Student: What is the starting design, and how does it sit on its target?

Tutor: It is an 87-residue minibinder against an NmrA family NAD(P)-binding protein from Nostoc sp. Every structure and effect here comes from computational prediction, with no binding ever measured.

Student: Here is the target sequence: MPIAFLRPAWFMENAAWDVAPARECGIIQSFLQPLDKPVPMIATADIGRVASELLQQTWSGRRIVEIEGPQRVTPNDIAKGFSKILGRPVHAEVVPRETWEALFKAQGTADPEPRIRMLDGFNEGWLEFESGESGSIKGEVELETVLKSLVER

And here is the starting binder: FDFDDRFTAEVRRNRETGTVDIDVRVSDEDDDELLRQARHLLEALKTNLARRGLIIERIRFLSSPPPPPNSTTVVVYPEGWLAELLR

Here is the predicted structure of the unmutated complex.
């Protein structure tokens, strides 16, 4: 039975949480750190497109498909994107790691450890594509396109 | 076993009917951020399936059943795909 495992990068749409603070305060809070570290990111539209394409293909056995956006993105790039779109200065700020457990519990997460471990993996660099950056499929949707959509909602 | 996968979306195309089922499982249905991520992905899937003329027969949340026989399956993982490999 043909099965494909689609492993996307960080969702660009996670920046939805940043829209209000960017607009109101000019500051976005980042769990991704350091603020100049490129992170593979993807728009959910590109995930949907690739999944739909795979569903119409023929193959045998298992496939692993890793996807990321056209360019890797830093937290500072997200802040710059909001600055451009909102027409005001927006800066990224680090959320100190020692505060994460309390913050995630306050948001309703019963056990925050898997989420903290995931963030450590992105920040420390051990969450990597098996095929490396050169082996991933690149999406078409740019960060600015997603940020514009989030701001207009 | 505690399962630490944040969410998965299993998208299956029935090869006999051509129709699509989507099963979305979330690790914590009270986690608003996780649900928002799953909804964003689900809307993207709906849009792209419609563009290709694929008809969605069923969408289920918190499902664990295996896919039916004779289907093509795409399993979509969230960011942090290594969580599946750390089990």

Which parts meet?

Tutor: The binder's fourth strand pairs with the target's first, making backbone hydrogen bonds to Pro2, Ala4 and Leu6. The binder's first helix lies across the target's helices, from Glu13 and Asn14 to Gln56. The loop after the fourth strand reaches the target's Phe122 and Leu127.

Student: What does the first candidate, binder Glu33 to Asp, do?

Tutor: Predicted binding is essentially unchanged. In the first helix, Glu33 only grazes the target's Arg115, while the shorter Asp rests against the target's Trp17 and hydrogen-bonds to it. Binder Arg36 loses a hydrogen bond to the target's Glu13 backbone, which may offset that gain. The starting design remains the running best.

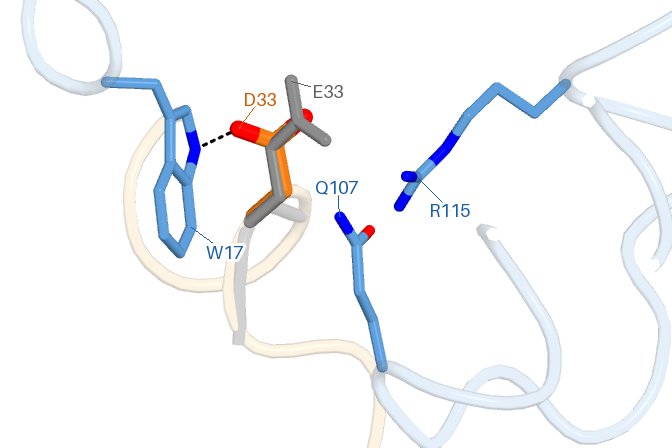
Glu33 to Asp near target Trp17, Gln107 and Arg115, with the old side chain gray, the new one orange and target residues blue. In every panel, a dashed line is a polar contact in that particular model; the text goes by what most predictions agree on, which may be fewer bonds.

Student: What about Leu45 to Pro, in the same helix?

Tutor: It is predicted to weaken binding severely and is dropped. Leu45 only brushes the target's Gly48, Ala51 and Ser52, yet with Pro the binder has no reliable placement. Proline lacks the backbone NH that a helix needs, so it probably disrupts this helix and the contacts along it.

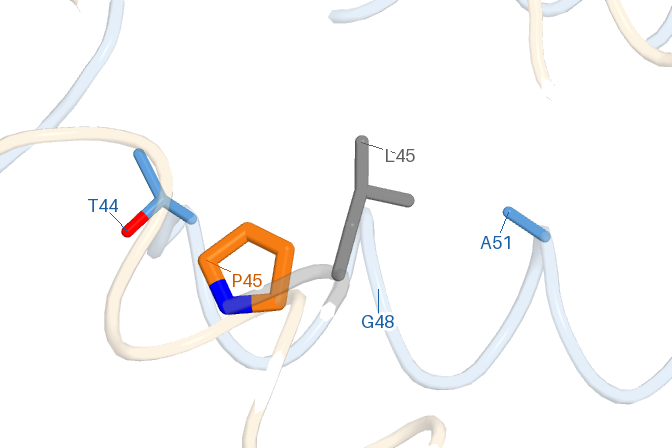
Leu45 to Pro, with target Thr44, Gly48 and Ala51.

Student: And Asp4 to Ser together with Arg6 to Tyr?

Tutor: The modelled interface is no better or worse, so neither is kept. Both lie in an early loop, and position 4 hardly reaches the target either way. Tyr6 removes a positive charge near the target's Arg115, but gives up Arg6's packing against that residue and Met118. Relieved repulsion and lost contact may cancel.

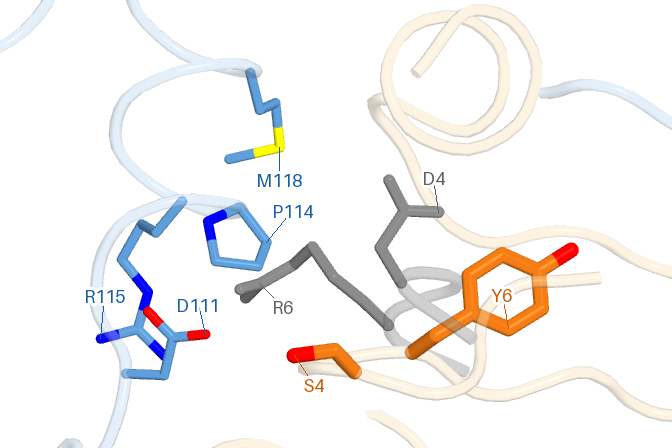
Asp4 to Ser and Arg6 to Tyr, with target Asp111, Pro114, Arg115 and Met118.

Student: How does Ser71 to Phe fare?

Tutor: It is expected to make little difference and is set aside. At the start of the fourth strand, Ser71 skims the target's Met1 and Pro2, and Phe merely skims Pro2. The large ring apparently finds nothing to nestle into.

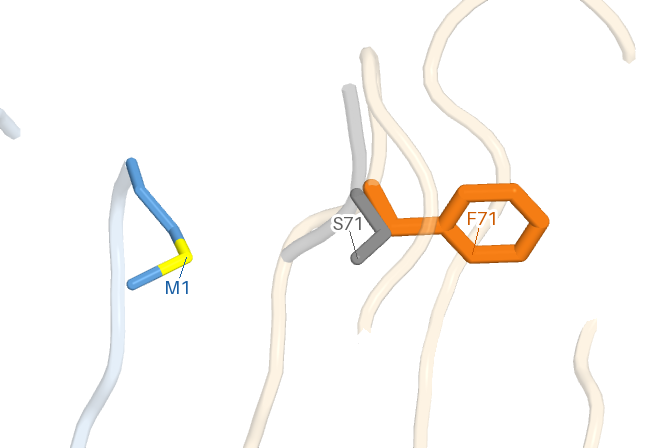
Ser71 to Phe beside target Met1.

Student: What happens with His40 to Phe?

Tutor: This candidate is predicted to bind better and becomes the running best. His40, in the first helix, packs against the target's Glu13. Phe keeps that contact and adds Ala16, Thr44 and Leu150. Their methyl groups offer a nonpolar surface, which plausibly suits a phenyl ring better than a polar imidazole.

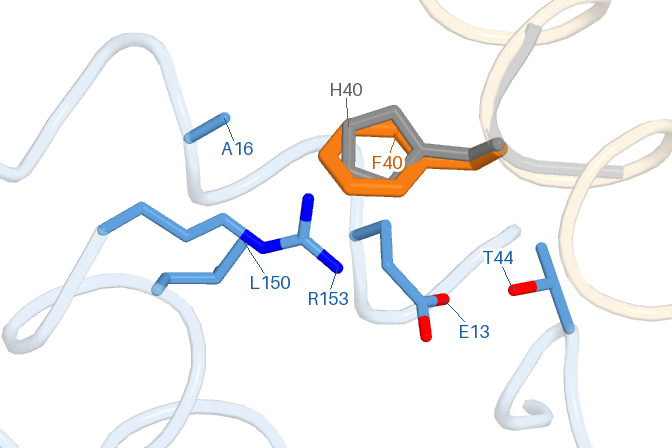
His40 to Phe among target Glu13, Ala16, Thr44, Leu150 and Arg153.

Student: And Glu79 to Leu, in the loop after the fourth strand?

Tutor: The modelled interface improves, and Leu79 joins Phe40 in the running best. Glu79 hydrogen-bonds to the target's Asn14, but carries its charge among Trp10, Phe11, Met118 and Phe122. Leu instead packs against the target's Phe122, Leu127 and Phe129, and its backbone hydrogen-bonds to that of Pro8. Binder Val76 and Pro78 also settle against Pro8. A hydrophobic side chain seems to suit this greasy patch, even at the cost of the Asn14 bond.

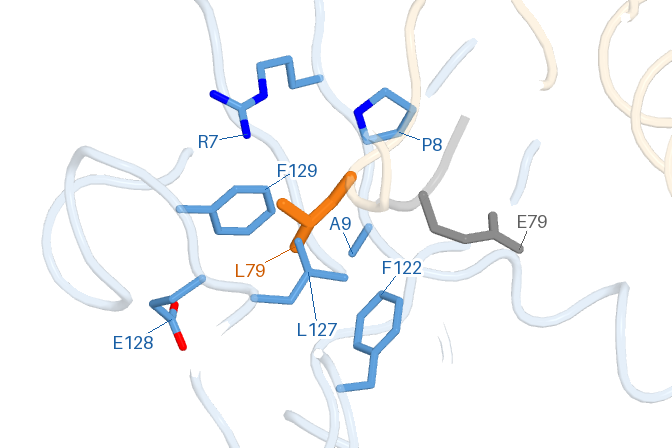
Glu79 to Leu, with target Arg7, Pro8, Ala9, Phe122, Leu127, Glu128 and Phe129.

Student: What does Val75 to Ile do within that strand?

Tutor: Predicted binding holds level, and Val stays. Both residues make backbone hydrogen bonds to the target's Ala4 and Leu6 and touch Phe5, though Ile loses the contact with Ile3. The extra carbon appears to add nothing useful.

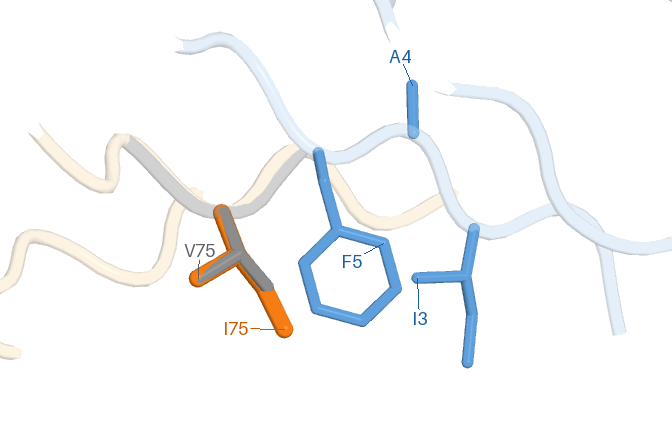
Val75 to Ile opposite target Ile3, Ala4 and Phe5.

Student: How about Leu49 to Glu?

Tutor: It is expected neither to help nor to hurt, and is not kept. Either side chain leans from the first helix onto the target's Ser52, while neighbouring hydrogen bonds rearrange. That small polar partner may be indifferent to the added charge.

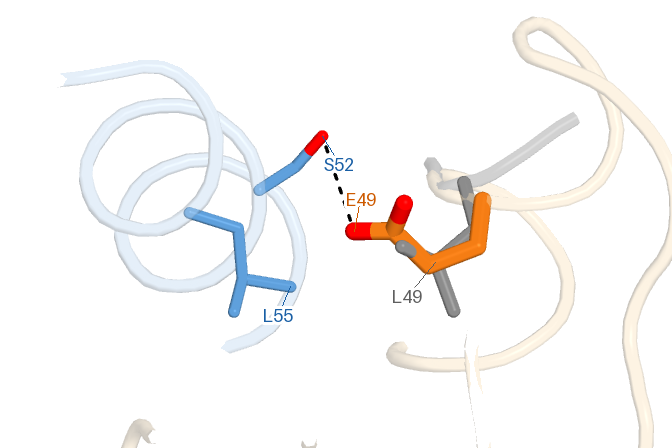
Leu49 to Glu near target Ser52 and Leu55.

Student: And Arg13 to Val, in the binder's first strand?

Tutor: That is predicted to destabilize the complex greatly, so Arg stays. Both side chains pack against the target's Leu55. The binder's Arg36 leaves the target's Ala16, and its Arg87 nears the like-charged Arg117, but these shifts do not readily explain so large a loss.

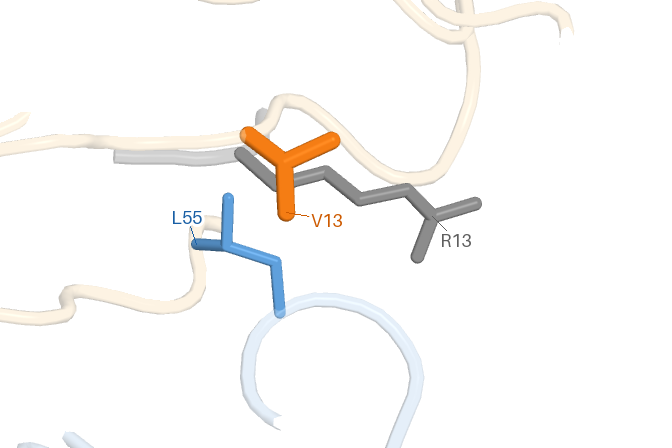
Arg13 to Val beside target Leu55.

Student: What of Arg12 to Val combined with Leu82 to Arg?

Tutor: The pair is predicted to strengthen binding, and both enter the running best. Arg12, in the first strand, barely reaches the target's Leu55, and Leu82, in the final loop, barely reaches Leu127. Neither replacement keeps a lasting hold on the target, so contacts do not account for the gain. Valine's preference for strands might help the fold, but neither substitution can be credited alone.

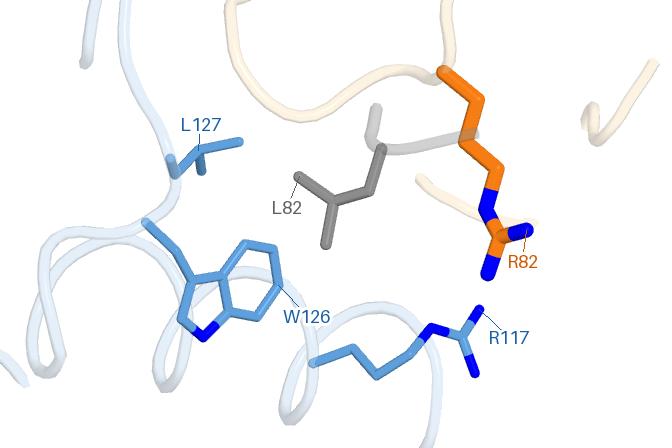
Leu82 to Arg, with target Arg117, Trp126 and Leu127.

Student: What if Glu33 to Asp is paired with Tyr77 to Phe?

Tutor: The prediction hardly moves, and neither is retained. Glu33 now touches the target's Trp17, and Asp adds a hydrogen bond there and a salt bridge to Arg115. Phe77, just past the fourth strand, keeps Tyr's contacts with the target's Leu6 and Arg7 and adds a backbone hydrogen bond to Arg7. Binder Gln37, however, loses its hydrogen bond to the target's Asn14. New polar contacts do not guarantee a net gain.

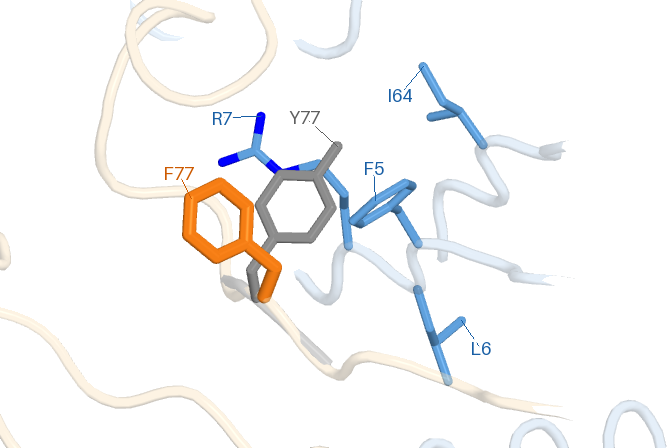
Tyr77 to Phe, with target Phe5, Leu6, Arg7 and Ile64.

Student: And Asp5 to Gln?

Tutor: No real change in binding is predicted, so Asp remains. Neither residue at this loop position makes steady contact with the target, which probably explains why removing the charge matters so little.

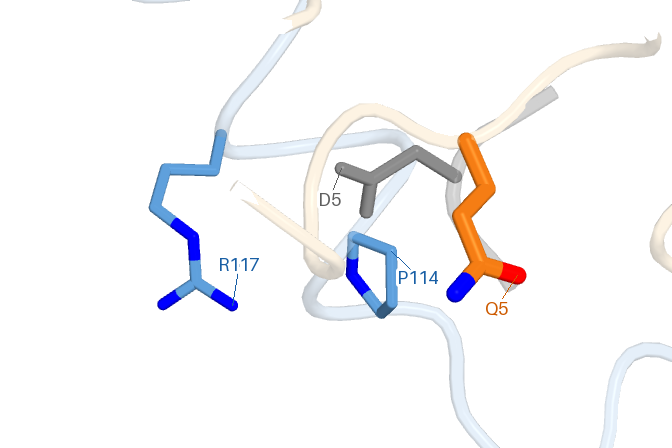
Asp5 to Gln, with target Pro114 and Arg117.

Student: How does Arg36 to Ser turn out?

Tutor: It is expected to help, and the running best takes it on. Arg36, in the first helix, lies against the target's Ala16, whereas Ser sits against Trp17. Binder Phe3 also gains contact with the target's Trp126. A small, uncharged side chain may let the helix fit more comfortably beside the bulky tryptophan.

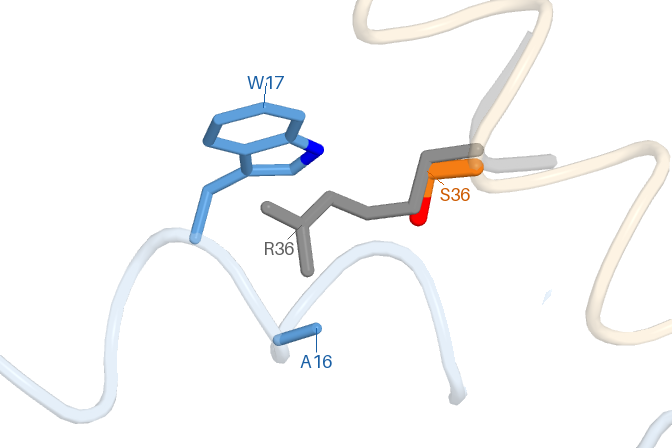
Arg36 to Ser next to target Ala16 and Trp17.

Student: What about Arg6 to Glu along with Val76 to Trp?

Tutor: The modelled interface deteriorates, and both are discarded. Glu6 removes the like-charge pairing with the target's Arg115, but touches Pro114 instead of forming a salt bridge. In the fourth strand, Val76 packs against the target's Pro8 and Ile47, while Trp trades Ile47 for Phe11. Binder Val74 also loses the target's Ala51 and Leu54. The bulky ring may be prying the strand away, though the two effects cannot be separated.

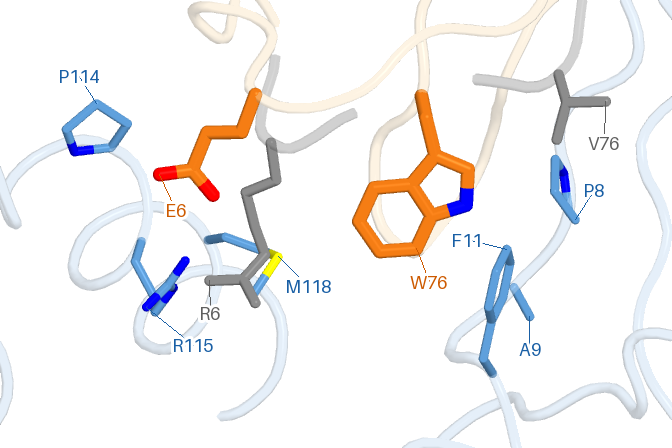
Arg6 to Glu and Val76 to Trp, with the old binder laid onto the new pose and target Pro8, Ala9, Phe11, Pro114, Arg115 and Met118 drawn.

Student: And Asn48 to Gly?

Tutor: This candidate is predicted to bind about as well, and Asn is retained. In the first helix, Asn48 rests on the target's Gly48 and Arg49. Glycine gives up that packing but makes a backbone hydrogen bond to the target's Ser52, perhaps an even exchange.

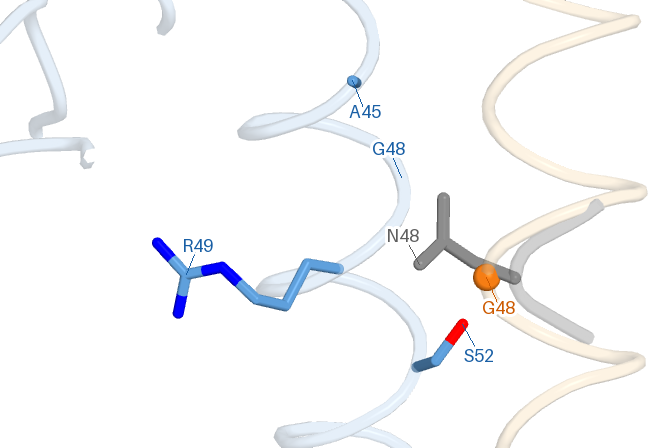
Asn48 to Gly, with target Ala45, Gly48, Arg49 and Ser52.

Student: What does Val75 to Ala do?

Tutor: Predicted binding stays much the same, and Val is kept. Like Ile, Ala loses the target's Ile3 but preserves the Phe5 contact and the backbone bonds to Ala4 and Leu6. With both larger and smaller side chains tolerated, this position seems to work mainly through its backbone.

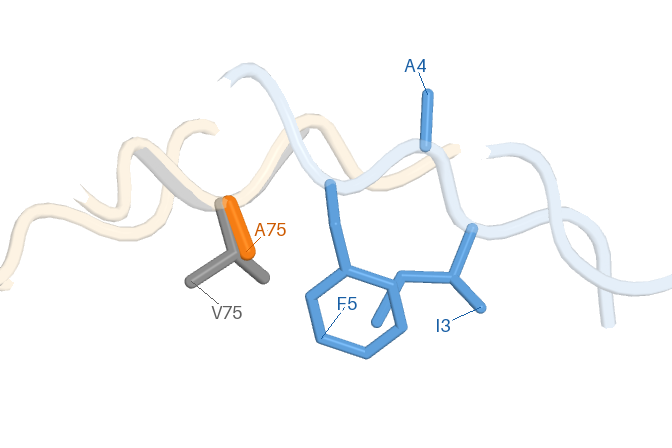
Val75 to Ala opposite target Ile3, Ala4 and Phe5.

Student: Which design is best overall?

Tutor: The one carrying Arg12 to Val, Arg36 to Ser, His40 to Phe, Glu79 to Leu and Leu82 to Arg. It is predicted to bind far better than the start, with a confidently modelled interface.

Its sequence is: FDFDDRFTAEVVRNRETGTVDIDVRVSDEDDDELLSQARFLLEALKTNLARRGLIIERIRFLSSPPPPPNSTTVVVYPLGWRAELLR

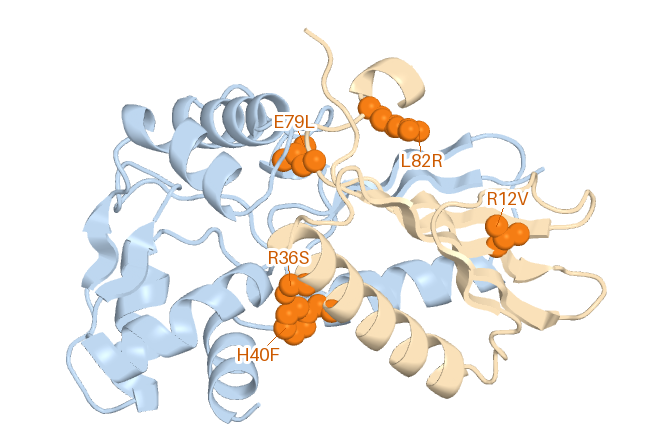
The final complex, with the target pale blue, the binder pale orange and side chains that differ from the start as orange spheres.

Student: So what does this target want from a binder?

Tutor: The predictions favor a strand paired with the target's first strand, with binder Val74 and Val76 packing beside it, and an unbroken helix across the target's helices. On that helix, they favor a nonpolar ring at 40, against the target's Ala16, Thr44 and Leu150, and a small residue at 36, beside Trp17. At binder position 79 they favor a hydrophobic side chain for the target's Phe122 and Phe129. They also support keeping binder Arg13, which in the final model packs on the target's Leu55 and hydrogen-bonds to its backbone. Val12 and Arg82 are favored as a pair, for unclear reasons.

Binder positions 5, 33, 48, 49, 71 and 75 tolerate the substitutions tried without a predicted gain. The changes to avoid, on these predictions, are proline at 45, valine at 13, and Trp76 combined with Glu6.